# An antibody Fv against a Cuniculiplasma ABM domain

The target was an ABM domain-containing protein from Cuniculiplasma, possibly one domain of a longer chain. The site combined a helical face carrying charged side chains, a largely nonpolar stretch of strand, and the loop between them.

Target sequence: MIVVENRIRVSKDFRNEFEERFKNRQSNLKKFNGFVRNYILKPTGTDDEYVVMTLWESRKDFDSWTDSADFKESHSMPMPQGSILDRPVLKIHEVIQEI

Starting Fv: VH: QVQLQESGPGLVAPSQSLSITCTVSGFSLTDRSVNWVRQPPGKGLEWLGMIALNGSTDYNSALKSRLSISKDNSKSQVFLKMNSLHTDDTARYYCARKYVTELAYWGQGTTVTVSS VL: DIVLTQSPASLSASVGETVTITCRASGNLNHFLAWYQQKQGKSPQLLVYYTSQLADGVPSRFSGSGSGTQYSLKINSLQPDDFGSYYCQHKLGLVTFGGGTKLEIK

Backbone model:
């Protein structure tokens, strides 16, 4: 099982719009082999970092999704200028324990 | 220790077909897609196409009618075929593997010259 | 299809200078923008992916930034090994490369 995190800094003025638009982009993930779960995490303090966290049974399943038309379509919607700050961070981790 | 290595004919006559083999190691073709890219002498990089782990293919729209990509998973080989060659197809041909969406692993490339 | 336009097409600079190369897209890339270095006679090497993440072994004097349709690669304190060609690349479905920027020693 792997965890893929997309860490995105969002301007405070655009938080509501980001949350609405992002939810609409993920409607088809449940149909993919090896999809486990998706979390959209918002900051709780003064931080501006949102985290889109997706769990996959395997790296192979994730790579199949990134090659798919659904991945292209879910990432084709534009965001307002200045809403997403530069320096996004993509992290991939292997799950070694789940309780 | 991901490695890709291209093998091709070197010299090919116009109007003939080009066949290039990419041999991979350090990963399985059932787990990862492979991309083809070429570079004409003194020019930039041109993506040709890819074959996904399930065998489905995508091609550069300008070249699609002349290209065919296939693979043999058990031999760890990916094949590029291009028909109806002309001199503008002279290039260094690479196979490459993505990390997520970026081509992180490249072969050394093989030069194909199309000349009479 | 997305078109990537790099500027400048060529650039001369001295060792120790700072340079910036730009990549402009015909449509929104959603940060799926990579940068490659290619030395003459060699395969392209990934420098930066996802706009700003350095590939393994890439020195911190390289940095990427941008969003939407505008992206850049900055090279601080140029070293002799930094001279060569640079390409931006985008993939959402099809793969597209920029036209390249040749960085030459002055």
């Amino acid at each position: 099982m792997i965890v893929v995190e997309n860490r995105i800094r969002v301007s405070k003025d655009f938080r509501n719009e980001f949350e609405e638009r992002f939810k609409n982009r993920q409607s088809n993930l449940k149909k993919f082999n090896g999809f486990v779960r998706n979390y959209i995490l918002k900051p709780t303090g003064t931080d501006d970092e949102y985290v889109v966290m997706t769990l996959w049974e395997s790296r192979k399943d994730f790579d199949s999704w990134t090659d798919s038309a659904d991945f292209k379509e879910s990432h084709s919607m534009p965001m307002p200028q200045g809403s997403i700050l530069d320096r996004p961070v993509l992290k991939i981790h292997e799950v070694i324990q789940e309780i | 220790q991901v490695q890709l290595q291209e093998s091709g004919p070197g010299l090919v006559a116009p109007s003939q077909s080009l066949s290039i083999t990419c041999t991979v190691s350090g990963f399985s073709l059932t787990d990862r897609s492979v991309n083809w890219v070429r570079q004409p002498p003194g020019k930039g990089l041109e993506w040709l196409g890819m074959i996904a782990l399930n065998g489905s293919t995508d091609y550069n729209s300008a070249l699609k009618s002349r290209l065919s990509i296939s693979k043999d998973n058990s031999k760890s080989q990916v094949f590029l075929k291009m028909n109806s060659l002309h001199t503008d197809d002279t290039a260094r041909y690479y196979c490459a593997r993505k990390y997520v969406t970026e081509l992180a692993y490249w072969g050394q490339g093989t030069t194909v010259t199309v000349s009479s | 299809d997305i078109v990537l336009t790099q500027s400048p097409a060529s650039l001369s600079a001295s060792v120790g200078e700072t340079v910036t190369i730009t990549c402009r897209a015909s449509g929104n890339l959603n940060h799926f923008l990579a940068w490659y270095q290619q030395k003459q006679g060699k395969s392209p090497q990934l420098l930066v992916y996802y706009t700003s993440q350095l590939a393994d072994g890439v020195p911190s004097r390289f940095s990427g930034s941008g969003s939407g349709t505008q992206y850049s690669l900055k090279i601080n304190s140029l070293q002799p090994d930094d001279f060569g060609s640079y390409y931006c690349q985008h993939k959402l479905g099809l793969v597209t490369f920029g036209g390249g920027t040749k960085l030459e020693i002055k």

All structures and changes in binding described here were predicted by computation, and none was measured. Numbering runs sequentially along each chain, without an antibody scheme. Binder residues are marked heavy or light, and unmarked residues belong to the target.

At the start, the heavy chain lay mainly along the helical face from Arg59 to Phe71, while the light chain covered His75, the loop and the strand at Val89 and Leu90. Each step edited the incumbent, the best design up to that point, and was judged against it.

## The loop and the adjoining strand

Step 1, light p.Asn28Lys, left predicted binding about the same, and was not kept. Both side chains rested against Pro78 from CDR-L1. A proline ring offers no partner for a positive charge, and the longer lysine found no new contact.

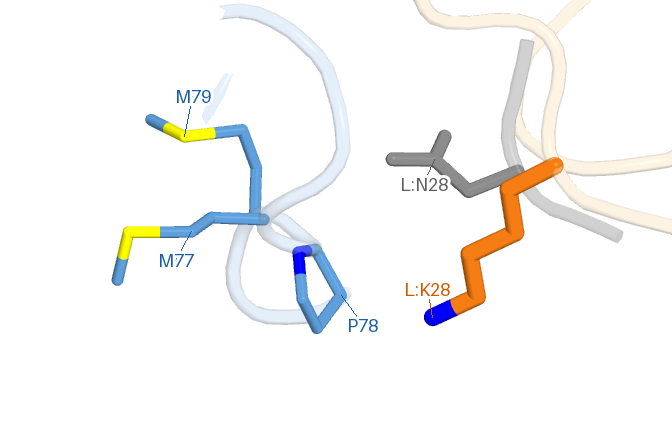
Light p.Asn28Lys beside Met77, Pro78 and Met79, with the old side chain gray, the new one orange and the target's residues blue. The close-ups each come from a single predicted structure, whose polar contacts are dashed; the text goes by what most predictions agree on, which may be fewer bonds.

With step 2, light p.His31Tyr, predicted binding was stronger, and this design became the incumbent. The tyrosine in CDR-L1 lay against Ile84 and Pro88, just as the histidine had, while heavy Arg32 drew away from Arg59. The partners at the edited position do not explain the gain, though a larger aromatic ring plausibly covered these nonpolar residues better.

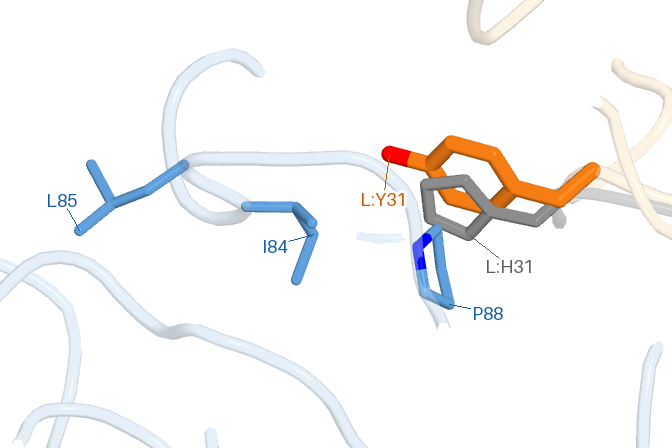
Light p.His31Tyr with Ile84, Leu85 and Pro88.

Step 3, heavy p.Val100Ile + light p.Ser52Gly, was predicted to bind better, and both edits were carried forward. In CDR-H3, the isoleucine kept the valine's contacts with Phe62 and Leu90 and reached Ile92, as an extra carbon might in a hydrophobic patch. In CDR-L2, the serine had touched and hydrogen-bonded to Arg87; the glycine bonded to it through its backbone, and light Tyr31 and light Thr51 now met that arginine too. Either edit could have supplied the gain.

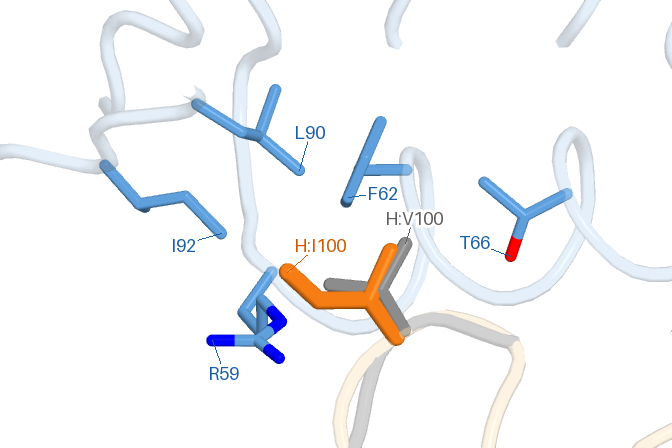
Heavy p.Val100Ile among Arg59, Phe62, Thr66, Leu90 and Ile92.

## Along the helical face

Step 4, heavy p.Leu53Ile + light p.Gly93Ser, made no appreciable difference to predicted binding, so the incumbent stood. Leucine and isoleucine alike only grazed Lys60 and Ser64 from CDR-H2. The serine in CDR-L3 made fuller contact with Lys72 than the glycine had, without a net benefit.

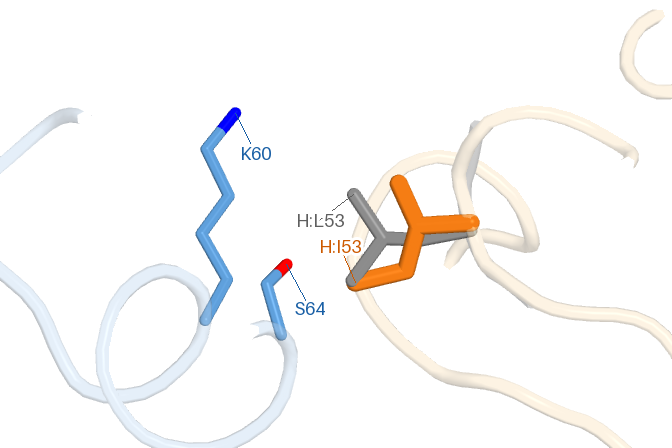
Heavy p.Leu53Ile near Lys60 and Ser64.

Predicted binding was also unchanged after step 5, heavy p.Tyr99Leu, which was set aside. This CDR-H3 residue hydrogen-bonded to Arg59 through its backbone, something leucine did as readily as tyrosine. The aromatic ring appeared dispensable.

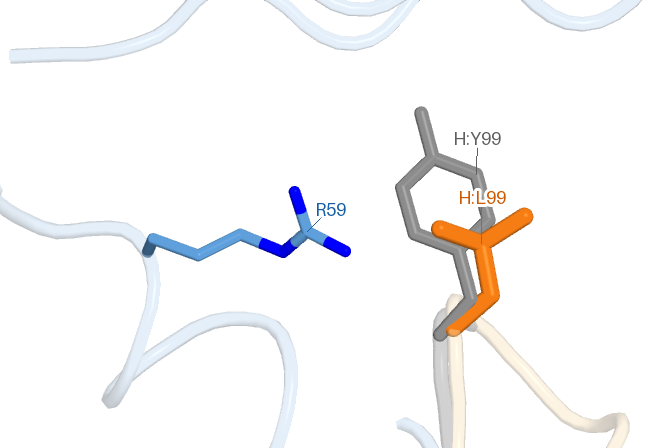
Heavy p.Tyr99Leu beside Arg59.

## CDR-L2 on the strand, CDR-H1 on the helix

Step 6, light p.Gln53Asn, was predicted to bind worse and was dropped. The glutamine had lain across Val89 and Leu90 while hydrogen-bonding to the Leu90 backbone. Asparagine, one methylene shorter, bonded to the backbone of both Pro88 and Leu90 but lost the packing. The added polar contact apparently could not replace nonpolar coverage of the strand, even with heavy Arg32 and heavy Tyr99 settling against the helix.

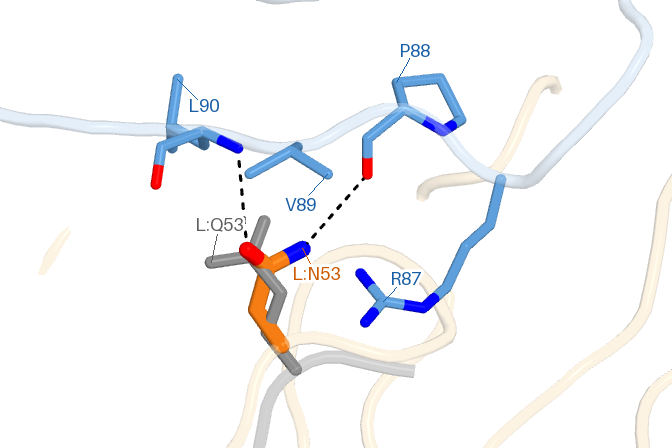
Light p.Gln53Asn along Arg87, Pro88, Val89 and Leu90.

For step 7, heavy p.Arg32His + light p.Gly52Pro, predicted binding was much weaker, and neither edit was kept. Histidine in CDR-H1 removed the like-charge approach to Arg59 but gave up the salt bridge to Asp63, which heavy Lys98 took over. The proline touched Arg87 without the glycine's backbone hydrogen bond, and light Tyr31 and light Thr51 both lost hold of that residue. Proline has no backbone NH and restricts a loop's shape, making it a reasonable suspect, but the two effects were not separated.

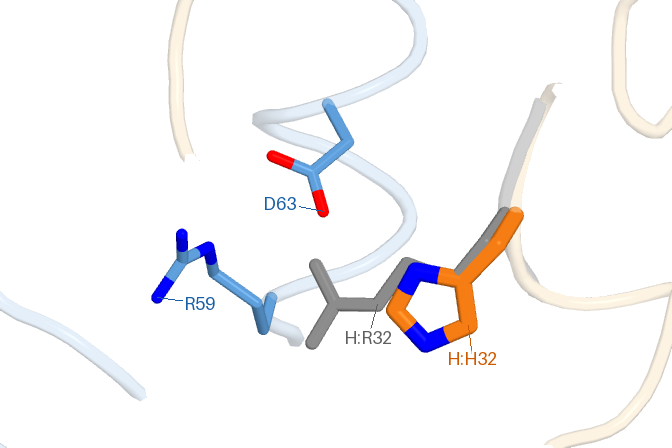
Heavy p.Arg32His with Arg59 and Asp63.

Step 8, light p.Tyr50Asp, was predicted to bind far worse and was discarded. From CDR-L2, the tyrosine had hydrogen-bonded to Asn6 and spread over Asn6, Pro88, Val89 and Leu90. Aspartate kept none of this and merely brushed Arg87; a short, charged side chain is a poor cover for such a surface. Heavy Lys98 also lost its contacts with Asp63 and Thr66, suggesting that the ring had helped seat the whole Fv.

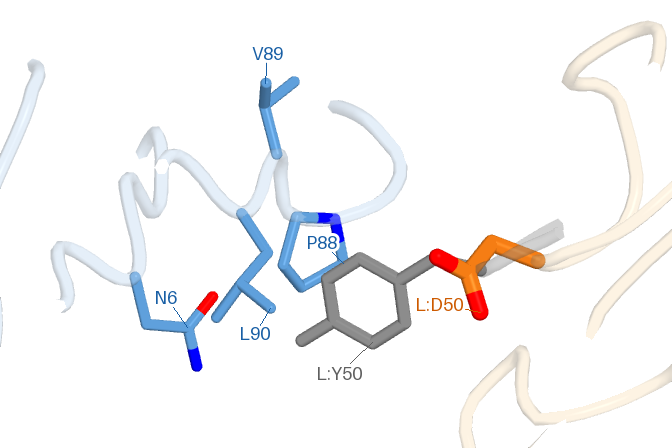
Light p.Tyr50Asp facing Asn6, Pro88, Val89 and Leu90.

## Around Phe71 and His75

Step 9, heavy p.Thr101Phe + light p.Tyr31Phe, left predicted binding about level, and the incumbent stayed. The CDR-H3 phenylalanine added Thr66 and Leu90 to the threonine's contact with Phe71. The light-chain phenylalanine retained Arg87 and Pro88 and regained Ile84. More contact thus brought no net gain. Unless the edits offset each other, the ring of light Tyr31 mattered more than its hydroxyl.

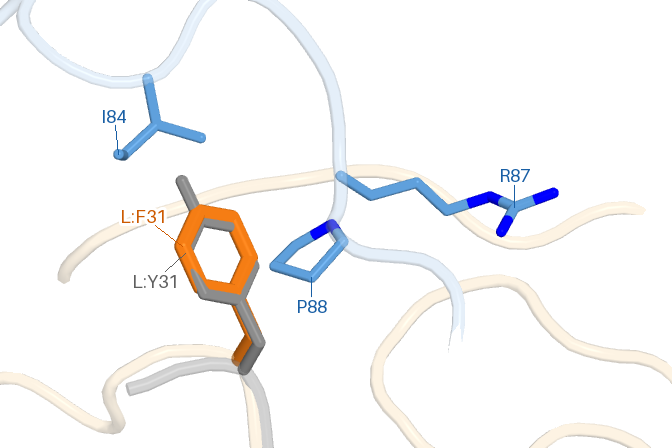
Light p.Tyr31Phe against Ile84, Arg87 and Pro88.

Predicted binding weakened in step 10, heavy p.Lys98Leu + light p.Leu92Val, and the pair was rejected. The CDR-H3 lysine had formed a salt bridge with Asp67 and hydrogen bonds to Thr66 and the Asp63 backbone. Leucine could make none of these and scarcely reached Asp67, which heavy Met50 also left. In CDR-L3, the shorter valine held Phe71 and Lys72 but lost His75. Both edits removed contacts, so the cost could not be assigned to one.

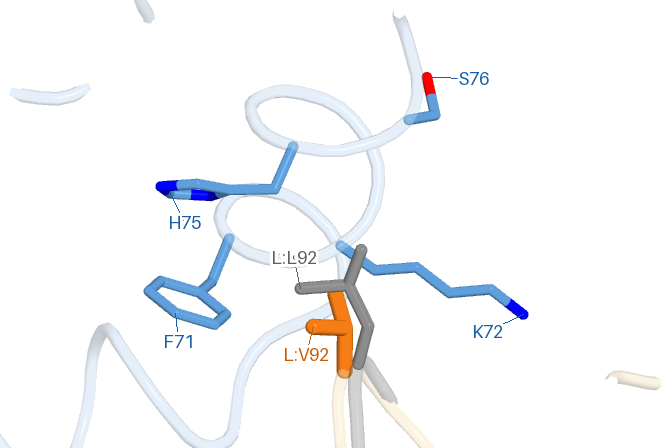
Light p.Leu92Val near Phe71, Lys72, His75 and Ser76.

Step 11, light p.Phe32Tyr + light p.Gln53Leu, gave much weaker predicted binding and was not retained. The CDR-L1 tyrosine stayed on Phe71 and His75 and added a hydrogen bond to His75, while light Asn30 gained one to the Ser76 backbone. The leucine still touched Leu90 but lost Val89 and the bond to the strand's backbone. Together with step 6, this suggested that glutamine's combination of reach and polar tip suited the strand, although the new hydroxyl may have carried its own cost.

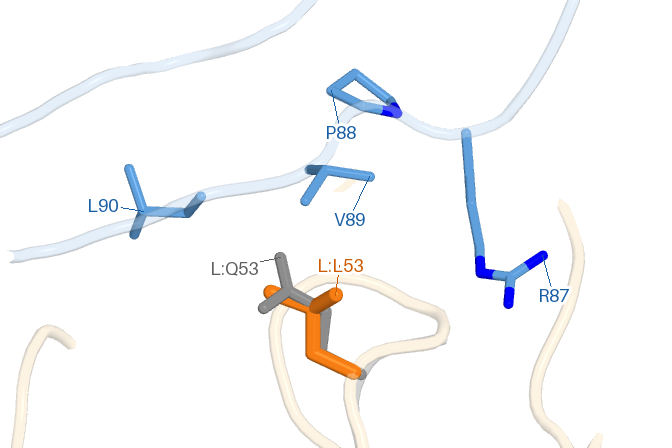
Light p.Gln53Leu along Arg87, Pro88, Val89 and Leu90.

## The charged helix and the Arg87 turn

Step 12, heavy p.Leu53Ser + heavy p.Tyr99Thr, was predicted to bind better and became the incumbent. The serine only skimmed Ser64, and the threonine preserved the backbone bond to Arg59. Nearby, heavy Arg32 settled onto Asp63 and no longer crowded the like-charged Arg59, while heavy Lys98 packed less closely on Asp63. Bulky hydrophobic replacements had changed little at these positions in steps 4 and 5, so small polar residues may have suited this polar edge better. Their separate shares remained unknown.

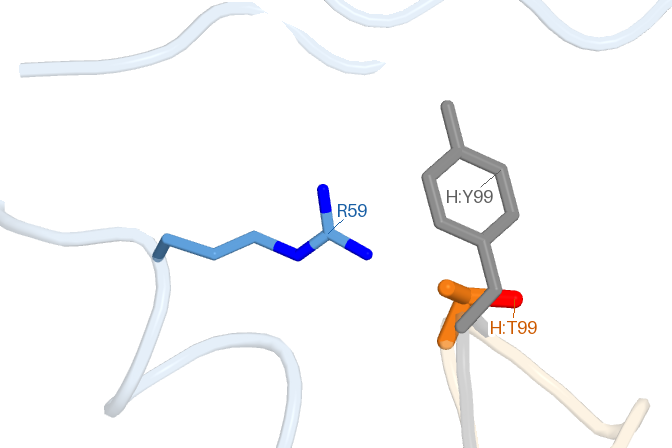
Heavy p.Tyr99Thr beside Arg59.

In step 13, heavy p.Arg32Tyr + heavy p.Lys98Leu, predicted binding became far weaker, and the incumbent held. The tyrosine lay against Arg59, abandoning the arginine's contact with Lys60 and its salt bridge to Asp63. The leucine again lost the lysine's bonds to Asp63, Thr66 and Asp67. Removing two positive charges opposite two aspartates was a plausible cause, though not necessarily in equal parts.

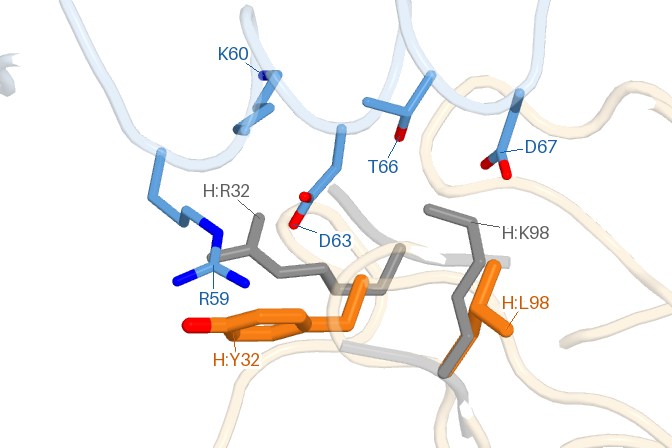
Heavy p.Arg32Tyr + heavy p.Lys98Leu opposite Arg59, Lys60, Asp63, Thr66 and Asp67.

Step 14, light p.Gly52Gln, was predicted to bind worse and went no further. The glutamine packed against Arg87 and hydrogen-bonded to the Pro88 backbone, but the glycine's backbone bond to Arg87 disappeared. Light Tyr31 lost Arg87, light Asn30 lost a bond to the Met77 backbone, and heavy Arg32 again approached Arg59. Considering serine, proline and glutamine together, having no side chain here seemed to let the neighboring residues close around Arg87.

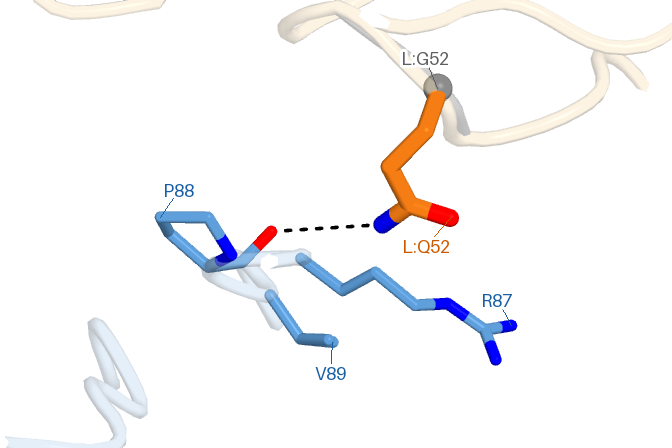
Light p.Gly52Gln with Arg87, Pro88 and Val89.

Step 15, heavy p.Arg32Tyr + light p.Leu94Asp, produced no real change in predicted binding and was not adopted. This time the tyrosine stayed against Lys60 and Asp63, though without the salt bridge. Light position 94, in CDR-L3, had no lasting target contact as either residue. Heavy Thr99 lost its bond to Arg59, heavy Ile100 lost Ile92 and light Tyr50 lost Val89. The contacts do not explain why these losses were tolerated, but the Asp63 salt bridge was evidently not essential in this pairing.

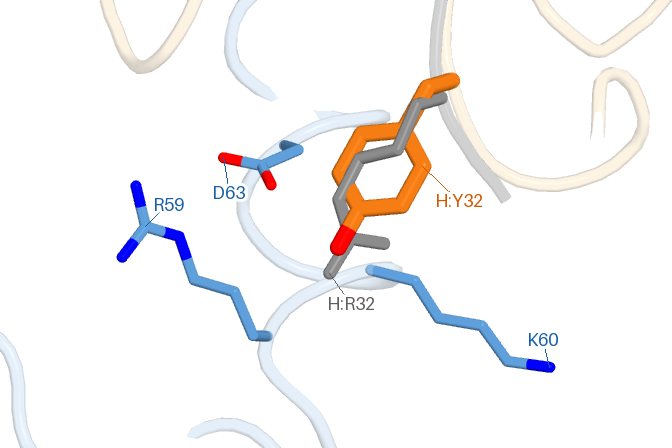
Heavy p.Arg32Tyr near Arg59, Lys60 and Asp63.

## CDR-H3 opposite Asp67

Step 16, heavy p.Lys98Leu + heavy p.Leu103Ser, was predicted to bind about as well as the incumbent, which remained in place. The lysine's polar network vanished, and neither new residue made steady contact with the target. CDR-H3 instead sat differently: heavy Ile100 moved from Phe62 and Leu90 to Thr66 and Phe71, and heavy Thr101 replaced heavy Thr99 as the hydrogen-bond partner of Arg59. That rearrangement may have compensated for the lost bonds.

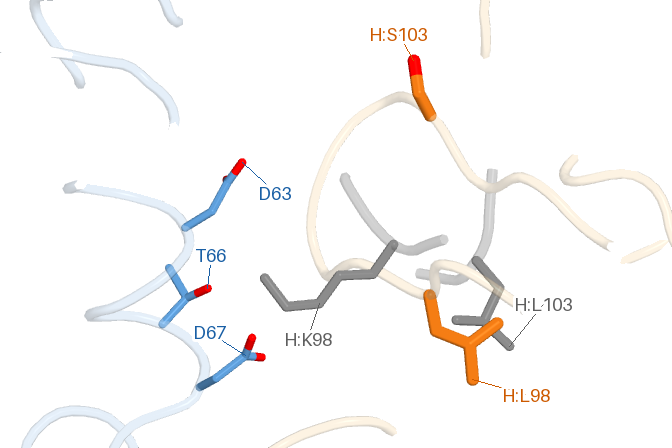
Heavy p.Lys98Leu + heavy p.Leu103Ser with Asp63, Thr66 and Asp67.

Step 17, heavy p.Lys98Leu alone, made predicted binding much weaker and was rejected. Beyond the lysine's own salt bridge and hydrogen bonds, heavy Ser33 and heavy Met50 both let go of Asp67, and light Asn30 lost Met77. A new backbone bond from heavy Thr30 to Lys60 did not make up for this. The lysine therefore appeared to organize the contacts around Asp67. By comparison, heavy p.Leu103Ser had seemingly offset its loss in step 16, perhaps by letting the loop shift.

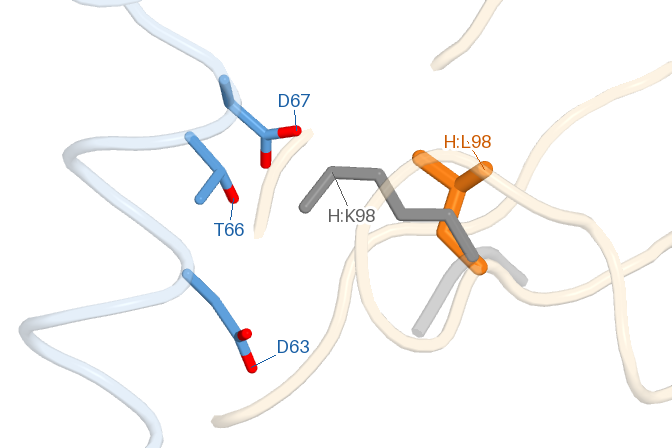
Heavy p.Lys98Leu opposite Asp63, Thr66 and Asp67.

## What the target wants

The best design was the incumbent from step 12, predicted to bind far better than the start and with a confidently modelled interface. It carried heavy p.Leu53Ser + p.Tyr99Thr + p.Val100Ile and light p.His31Tyr + p.Ser52Gly.

Final Fv: VH: QVQLQESGPGLVAPSQSLSITCTVSGFSLTDRSVNWVRQPPGKGLEWLGMIASNGSTDYNSALKSRLSISKDNSKSQVFLKMNSLHTDDTARYYCARKTITELAYWGQGTTVTVSS VL: DIVLTQSPASLSASVGETVTITCRASGNLNYFLAWYQQKQGKSPQLLVYYTGQLADGVPSRFSGSGSGTQYSLKINSLQPDDFGSYYCQHKLGLVTFGGGTKLEIK

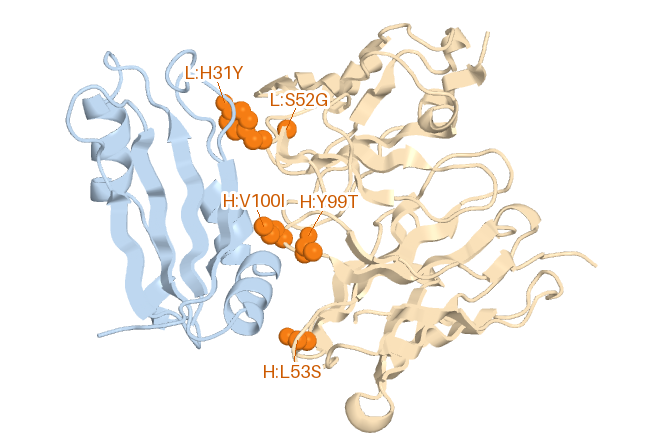
The whole final complex, with the target pale blue, the binder pale orange and side chains that differ from the start as orange spheres.

On the helix, the predictions favored a long, positively charged side chain at heavy 98, reaching Asp67, Thr66 and the Asp63 backbone. Heavy Arg32 complemented Asp63 but was replaceable in one pairing. Small polar residues were favored together at heavy 53 and 99.

On the strand and loop, they favored nonpolar coverage with well-placed hydrogen bonds: light Tyr50 across Asn6 and Pro88 to Leu90, light Gln53 along Val89 and Leu90, and a large aromatic ring at light 31 over Pro88. Glycine at light 52 suited Arg87, and heavy Ile100, introduced with it, fitted the patch of Phe62, Leu90 and Ile92. Light Phe32 and light Leu92 covered Phe71 and His75, though neither was tested alone.

The predictions argued against removing the charge at heavy 98 on its own, putting a small acid at light 50, shortening light 53 or adding bulk at light 52. Extra hydrogen bonds did not pay when they came at the expense of existing packing.